# Substitutions in a minibinder against alkyl hydroperoxide reductase C

A phenylalanine projecting from a helix marked this site on alkyl hydroperoxide reductase C, a peroxide-reducing enzyme. The starting design was a helical minibinder of 94 residues.

Target sequence: MLTIGDKFPNYKLKAAVGTDIESAFTEIENTTYEGKWQLVFFYPKDFTFVCPTEIKAFSDLSDEFADRDCQVLAASTDTEFVHLAWRQHHEDLKDLQIPMLADVKRELSSALGILHPEEGVATRATFLVDPQGIIRHVSVTDMSVGRNPKEVLRILDALQTDELCPCNWQPGDDVLKAA

Starting binder: SLRDLLQLIIDLMRQGVPSREIRDRAIEQIERMIRDGQGTEMLYNKLRILQYMRERNVPESDIRDALIAFQQILVDELPPGNEDIVREYERLVN

Computed backbone of the complex, before any changes:
Amino acid sequence: MLTIGDKFPNYKLKAAVGTDIESAFTEIENTTYEGKWQLVFFYPKDFTFVCPTEIKAFSDLSDEFADRDCQVLAASTDTEFVHLAWRQHHEDLKDLQIPMLADVKRELSSALGILHPEEGVATRATFLVDPQGIIRHVSVTDMSVGRNPKEVLRILDALQTDELCPCNWQPGDDVLKAA
Amino acid sequence: SLRDLLQLIIDLMRQGVPSREIRDRAIEQIERMIRDGQGTEMLYNKLRILQYMRERNVPESDIRDALIAFQQILVDELPPGNEDIVREYERLVN
């Protein structure tokens, strides 16, 4: 599994956006958001196991992430066609503001080391990637616990200070200065 | 009906029919349902996705994934009393 300090793998993936077939499909690659941070979170499979409210929670914060020059991206091993069908079907997903990446070939999930060896789907991993393509935060959350996108936003704020942030730091708190 | 459409897809998948053929038969069935006044926004949206995939000659595995997702949508839309076909679908995909 890749971790902090590793380079996030190059990728070029189909993605679903919105709910309108005429404009729903695009291609996103690691250079699409050049100069920006990327929050890439994985979930195992469309239509099963993942609470759609978790994906909605990430999407509801996407403007906050965008204000900090960070693009939020959801990903699974489902096709862009399945992504679109799910967005059209589920009430929590109809207004998603974030793209859903289709890692159909499992190349990105495998390179990250988060592909489940028997299920062949991604684990619930969250990656925060800086503008140089370096992983600055990674977490993998058990199936029994919903992720907290606000915690990732707090970490992004801390990282963007370029200072040492103490335990339980919140935006607006003092930072530790080198003497 | 939605049950008949679901049963068609289940039966063809069990028989090992190529996903391209299942897609084309599903398209035809949905078109008939729309002509017969059974059209819904869900059916229209799914029809457009299936037609889009046909126009792009997508791989069999992509078609299979989409057909499984479509079956789940049909299961979600079925009225109570269809637990038998829901179990049949679950055995197929598990």
């Amino acid at each position: 599994m890749l971790t902090i300090g590793d380079k996030f793998p190059n990728y070029k993936l189909k993605a679903a956006v919105g709910t309108d077939i005429e404009s729903a499909f695009t291609e996103i690659e690691n250079t699409t958001y050049e100069g920006k941070w990327q929050l890439v979170f994985f979930y195992p499979k469309d239509f099963t196991f993942v609470c759609p409210t978790e994906i909605k929670a990430f999407s509801d914060l996407s403007d906050e992430f965008a204000d900090r020059d960070c693009q939020v991206l959801a990903a699974s091993t489902d096709t862009e066609f399945v992504h679109l069908a799910w967005r059209q079907h589920h009430e929590d997903l109809k207004d998603l503001q974030i793209p859903m990446l289709a890692d159909v070939k499992r190349e990105l999930s495998s390179a990250l080391g988060i592909l489940h060896p028997e299920e062949g789907v991604a684990t619930r991993a969250t990656f925060l990637v800086d503008p140089q393509g370096i992983i600055r935060h990674v977490s993998v959350t058990d199936m029994s616990v919903g992720r907290n996108p606000k915690e990732v936003l707090r970490i992004l704020d801390a990282l963007q200070t370029d200072e040492l942030c103490p335990c339980n730091w919140q935006p607006g708190d003092d930072v530790l200065k080198a003497a | 009906s939605l049950r008949d459409l679901l049963q068609l897809i289940i039966d063809l998948m069990r028989q090992g029919v190529p996903s391209r053929e299942i897609r084309d038969r599903a398209i035809e069935q949905i078109e008939r349902m729309i002509r017969d006044g059974q059209g819904t926004e869900m059916l229209y949206n799914k029809l457009r996705i299936l037609q889009y995939m046909r126009e792009r000659n997508v791989p069999e595995s992509d078609i299979r994934d989409a057909l499984i997702a479509f079956q789940q949508i049909l299961v979600d839309e079925l009225p109570p009393g269809n637990e038998d076909i829901v179990r049949e679908y679950e055995r197929l995909v598990n």

All structures and binding outcomes here were model predictions, and experiments might show otherwise.

That phenylalanine, target F81, initially lay against binder Y52, M53 and V58. Binder helix 3 also reached target I21, E22, F25, L84, A85 and Q88, while helix 4 met target F47, T79, V82 and H89. Each trial altered the binder and was compared with the parent, the best design up to that point.

## Trial 1

Benchmarked against the parent, the V58->A variant ranked lower for predicted binding. Valine in this binder loop had rested on target F81, whereas alanine kept no steady contact. Losing two methyl groups probably left the ring less well covered, and V58 was retained.

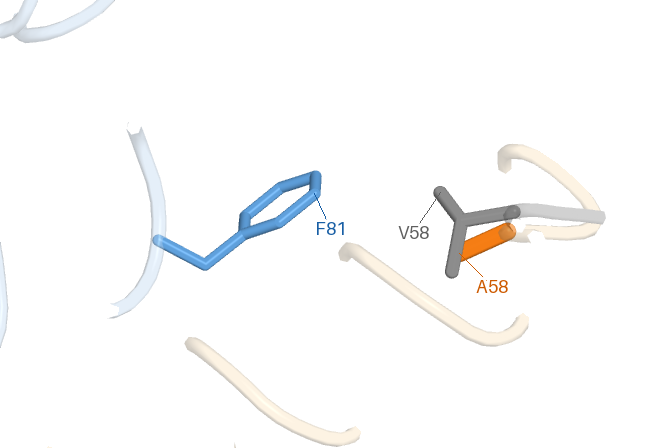
V58->A beside target F81, with the old side chain gray, the new one orange and target residues blue. Only one of the repeated predictions is pictured each time, with dashes for its possible hydrogen bonds; the description keeps to bonds found in a majority of the models.

## Trial 2

With D65->R, the modelled complex seemed far more loosely bound. The helix 4 aspartate had only grazed target T79 and V82, yet the arginine variant could not be placed reliably on the target. The longer, oppositely charged side chain may have been hard to accommodate beside these residues. D65 stayed.

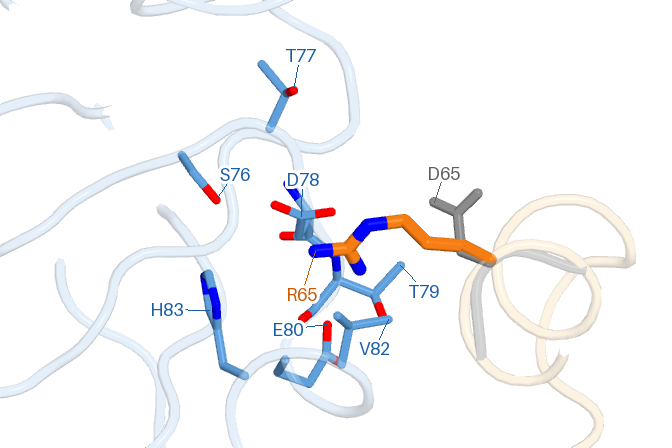
D65->R overlaid on the parent's pose, near target T79, E80 and V82.

## Trial 3

With the parent as the baseline, D62->E raised predicted affinity. Both acids packed against target T79 from helix 4, and the extra methylene may have improved that fit. Glutamate also brought its negative charge close to target E80, normally a penalty, so the contacts did not fully explain the gain. This variant became the parent.

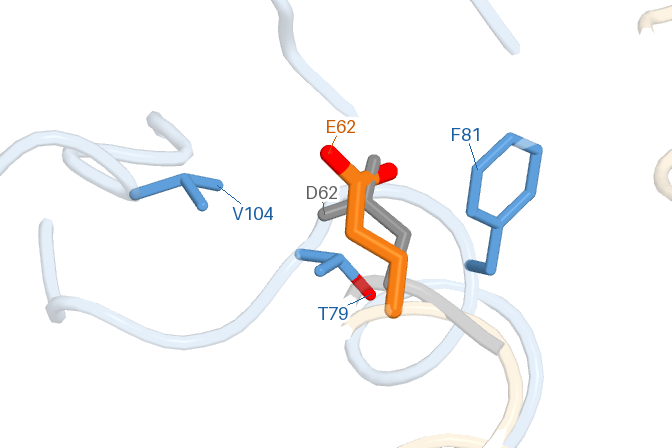
D62->E with target T79, F81 and V104.

## Trial 4

The K46->P variant ranked far below the parent for predicted binding. Lysine on helix 3 had lain against target A85 and hydrogen-bonded to Q88, while the proline variant had no dependable pose. Proline cannot donate that bond and can strain a helix, though neither was established as the cause. The substitution was set aside.

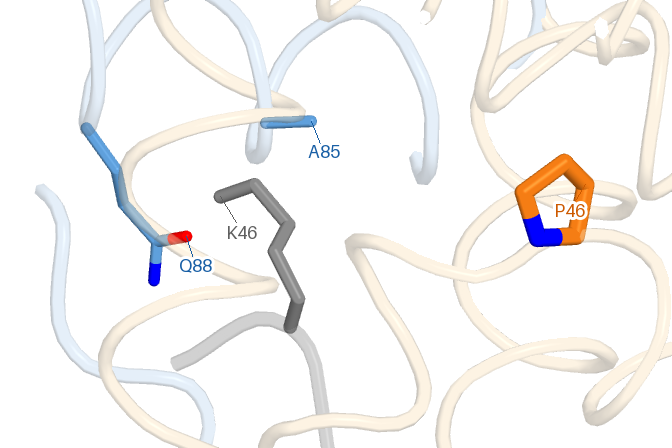
K46->P overlaid on the parent's pose, beside target A85 and Q88.

## Trial 5

With Q7->R and A66->Q together, the modelled complex seemed more tightly bound. Position 7, on helix 1, made no steady target contact in either form. On helix 4, A66 had just brushed target V82, whereas glutamine packed against F81 and V82 and hydrogen-bonded to the backbone of both.

An amide suits exposed backbone at the start of a helix, making Q66 the likelier contributor, although the paired change could not separate the two. Both substitutions were carried forward.

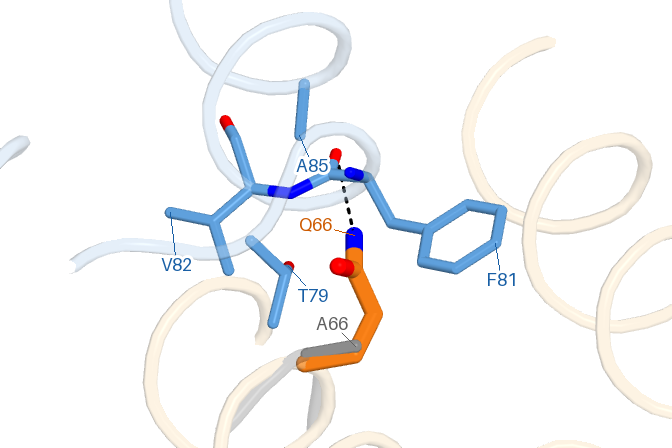
A66->Q with target T79, F81, V82 and A85.

## Trial 6

Relative to the parent, Q51->R kept predicted affinity about at baseline. Neither side chain at this helix 3 position held a contact with the target. Binder R48 gained a salt bridge to target D20, but that brought no clear benefit, and Q51 was kept.

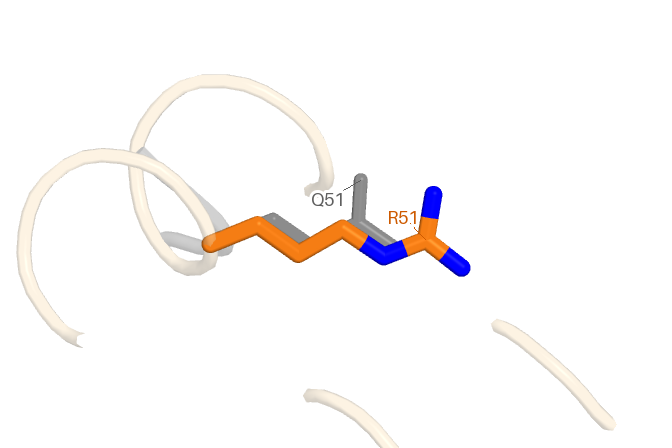
Q51->R, with no target residue close enough to be drawn.

## Trial 7

Benchmarked against the parent, the D36->N variant ranked about equally for predicted binding. This helix 2 position had no lasting target contact before or after, which probably explained why removing its charge mattered little. The parent was unchanged.

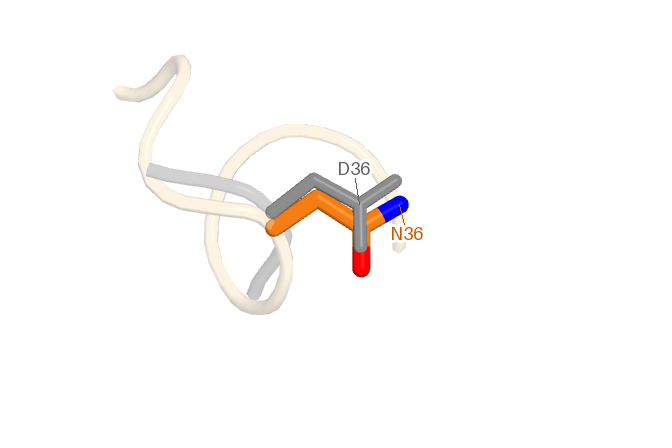
D36->N, with no target residue within drawing range.

## Trial 8

With K46->P, now made in a parent carrying R7 and Q66, the modelled complex seemed more tightly bound. Lysine had packed on target A85 and hydrogen-bonded to its backbone and to Q88. Proline kept none of these contacts, so they did not explain the gain.

The same substitution had fared very badly in trial 4. Perhaps Q66 now secured the pose well enough for proline to be accommodated near the start of helix 3, but this remained a guess. P46 was carried forward.

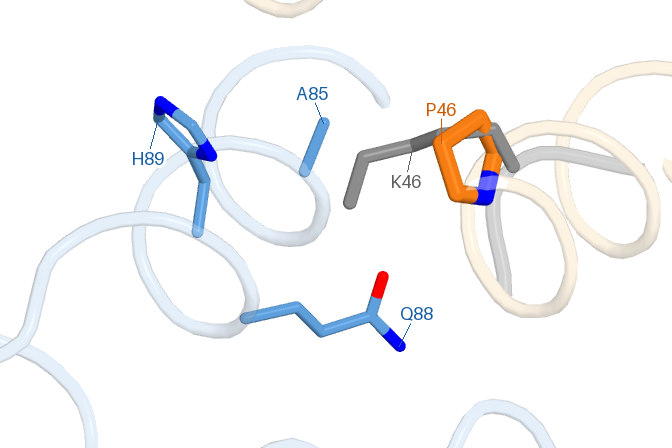
K46->P with target A85, Q88 and H89.

## Trial 9

Against the new parent, R56->H sharply lowered predicted affinity. The arginine, late in helix 3, had no steady target contact, yet the histidine variant gave no trustworthy placement. The interface contacts offered no explanation, though an effect on the binder's own fold was possible. R56 stayed.

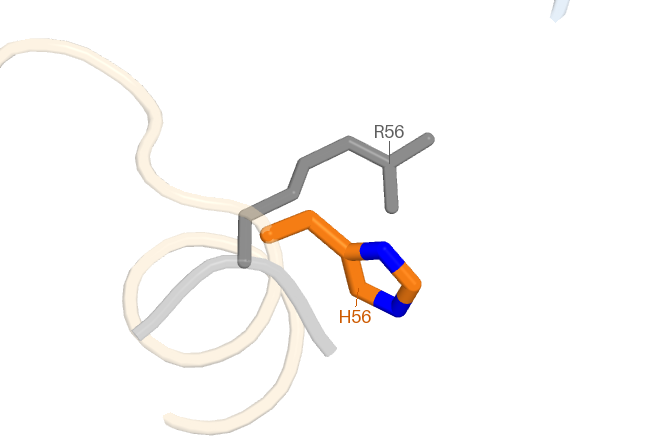
R56->H overlaid on the parent's pose, with no target residue near enough to be drawn.

## Trial 10

The variant combining I49->V and V58->F ranked far below the parent for predicted binding. I49 on helix 3 had packed against target L84 and A85, and V58 against F81. The variant's binding position was uncertain. Valine may have left a gap, or phenylalanine may have crowded F81, but neither could be blamed individually. Both were discarded.

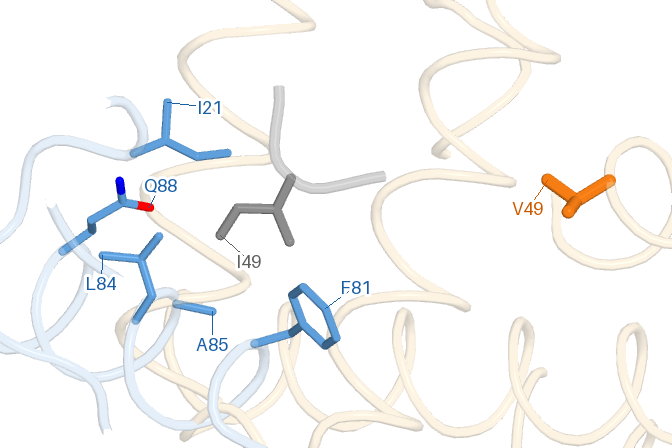
I49->V overlaid on the parent's pose, near target F81, L84, A85 and Q88.

## Trial 11

With I49->Y, the modelled complex seemed much more loosely bound. Isoleucine had supplied a compact nonpolar surface against target L84 and A85, and tyrosine yielded no reliable arrangement. Its bulky ring or polar hydroxyl may have fitted poorly between the helices. I49 was retained.

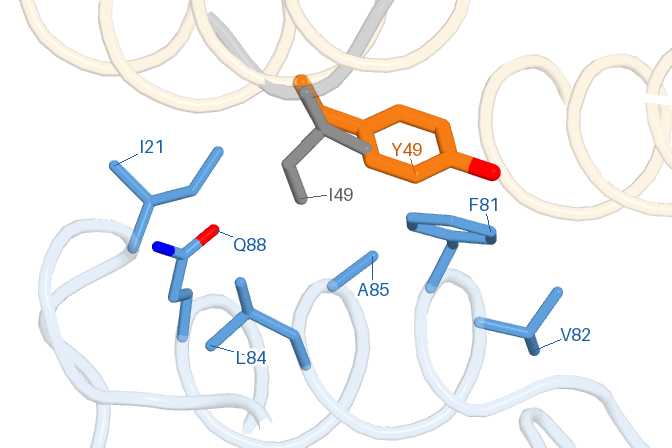
I49->Y overlaid on the parent's pose, near target I21, F81, L84 and A85.

## Trial 12

With the parent as the baseline, I73->L greatly lowered predicted affinity. Leucine still packed against target F47 and H89 from helix 4, as isoleucine had, but binder D76 lost its packing on H89. Moving the side chain's branch point may have disturbed the fit around that histidine, although the visible change was small for so large a drop. I73 stayed.

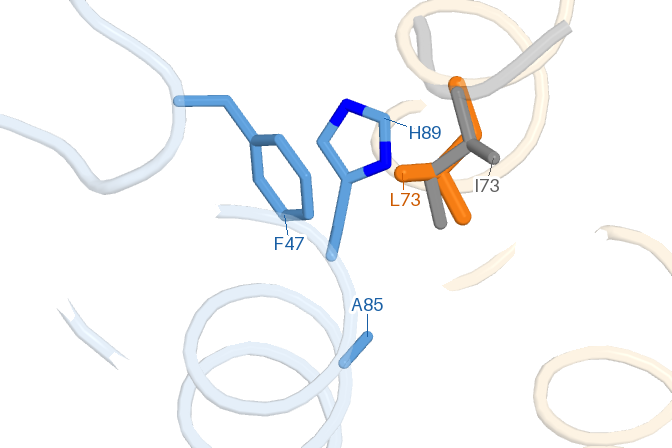
I73->L with target F47, A85 and H89.

## Trial 13

Benchmarked against the parent, the I49->F variant ranked far lower for predicted binding. Isoleucine's contacts with target L84 and A85 gave way to an unresolved pose. Since phenylalanine lacks tyrosine's hydroxyl and also fared badly, ring size or shape was the likelier problem in both trials. I49 was again kept.

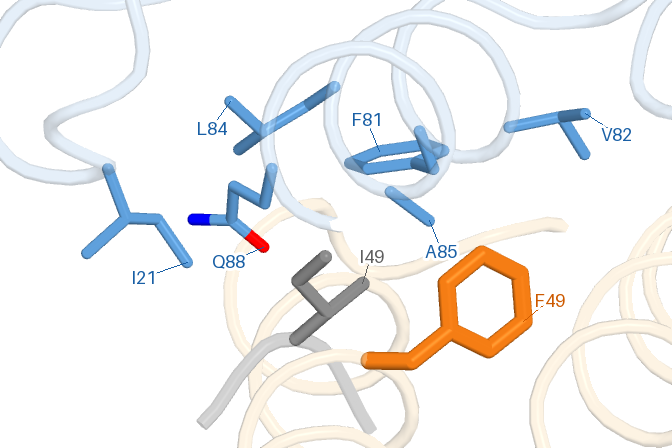
I49->F overlaid on the parent's pose, near target I21, F81, L84 and A85.

## Trial 14

With D65->W and I73->L, the modelled complex seemed far more loosely bound. D65 had lightly touched target T79 and V82, and I73 had packed on F47 and H89, but the variant could not be positioned with confidence. Leucine alone had already been very costly, so tryptophan's share was unknown. Neither was adopted.

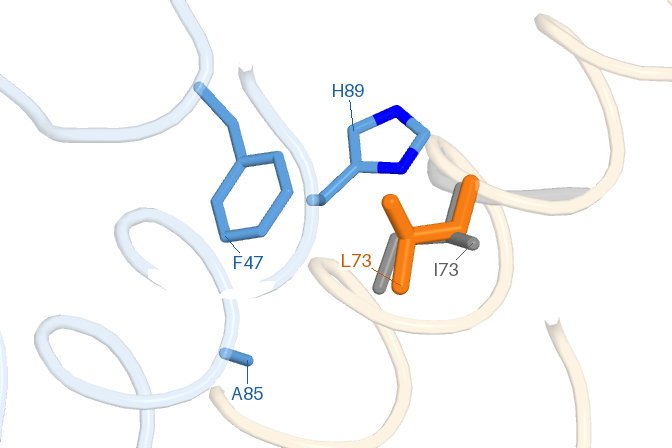
I73->L overlaid on the parent's pose, beside target F47, A85 and H89.

## Trial 15

Relative to the parent, E77->I steeply reduced predicted affinity. This helix 4 glutamate had only skimmed target H89, and the isoleucine variant lacked a credible pose. So slight a contact hardly explained the result, though a nonpolar, beta-branched residue may have suited this end of the helix poorly. E77 remained.

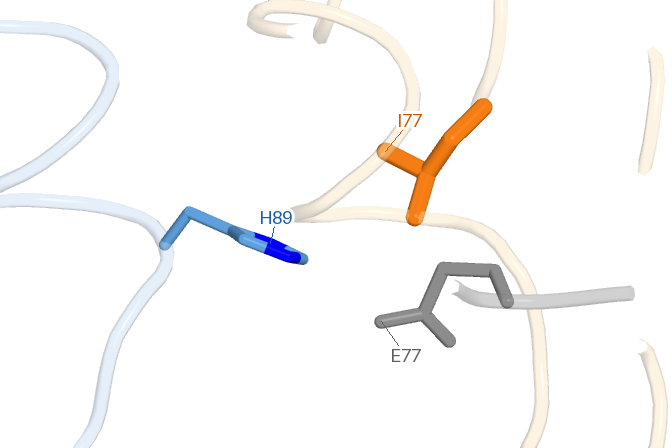
E77->I overlaid on the parent's pose, beside target H89.

## Trial 16

The Q66->E variant ranked below the parent for predicted binding. Glutamate preserved the packing on target F81 and the hydrogen bond to the V82 backbone, but lost glutamine's packing on V82. Placing a charge against this nonpolar patch probably cost more than placing a neutral amide there. Q66 was kept.

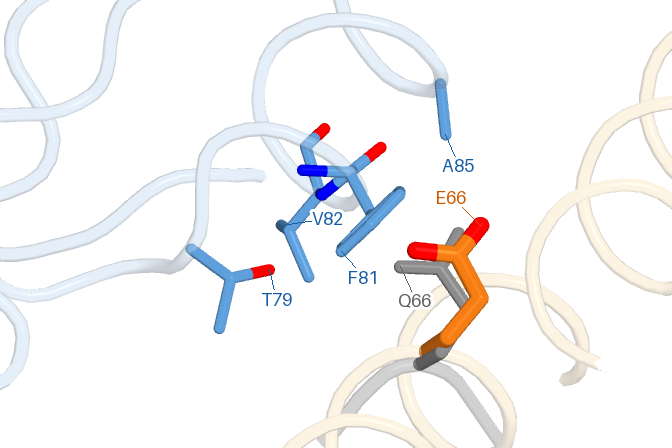
Q66->E with target T79, F81, V82 and A85.

## Trial 17

With Q66->G, the modelled complex seemed much more loosely bound, and its pose was uncertain. Glycine had no side chain to replace glutamine's packing on target F81 and V82 or its bond to the V82 backbone, and it may also have loosened helix 4. The result supported a real role for Q66, which stayed.

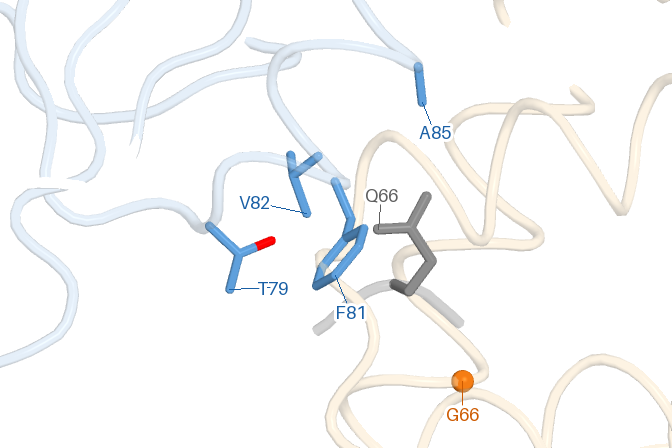
Q66->G overlaid on the parent's pose, near target T79, F81, V82 and A85.

## Trial 18

With the parent as the baseline, Q72->S plus E77->I greatly lowered predicted affinity. On helix 4, Q72 had rested against target F47 and E77 had grazed H89, while the variant had no well-defined placement. Serine might have been too short to reach F47, but E77->I alone had already caused a large drop, leaving serine's effect unresolved. Both were dropped.

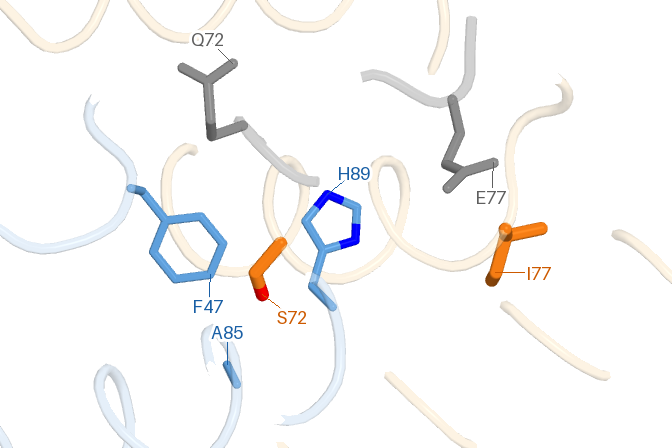
Q72->S and E77->I overlaid on the parent's pose, near target F47, A85 and H89.

## The final design

The best design came from trial 8 and carried Q7->R, K46->P, D62->E and A66->Q. It ranked far above the start for predicted binding, with a confidently modelled interface.

Final binder: SLRDLLRLIIDLMRQGVPSREIRDRAIEQIERMIRDGQGTEMLYNPLRILQYMRERNVPESEIRDQLIAFQQILVDELPPGNEDIVREYERLVN

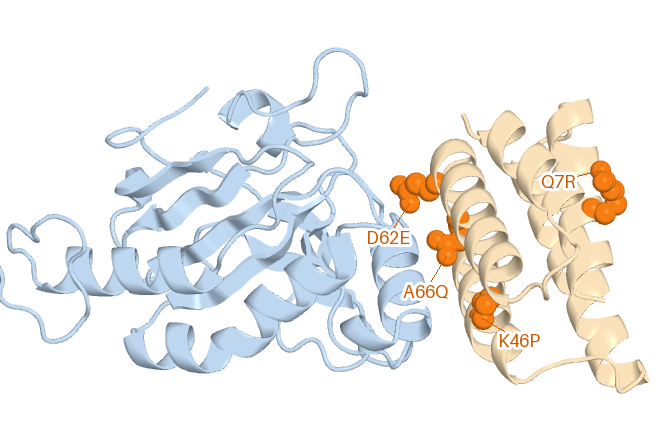
The whole final complex, with the target pale blue, the binder pale orange and side chains that differ from the start as orange spheres.

## What this target wants from a binder

The predictions favored close nonpolar packing around target F81 and its helix. Binder Y52, M53 and V58 covered that ring, with valine preferred to alanine at 58. Isoleucine suited binder position 49, against target L84 and A85, and position 73, against F47 and H89.

Among polar residues, the predictions favored neutral glutamine at binder position 66, combining packing with a bond to the target V82 backbone, and glutamate over aspartate at 62, beside target T79. Binder R48 paired with target E22, D76 hydrogen-bonded to H89, N45 met Q88, and A69 and Q72 lay against F47, though none of these was tested alone.

The predictions disfavored aromatic rings at binder position 49, leucine at 73, and glutamate or glycine at 66. They also disfavored arginine at 65, histidine at 56 and isoleucine at 77, so having little target contact did not make a position free to change. Proline at 46 was favored only once R7 and Q66 were present.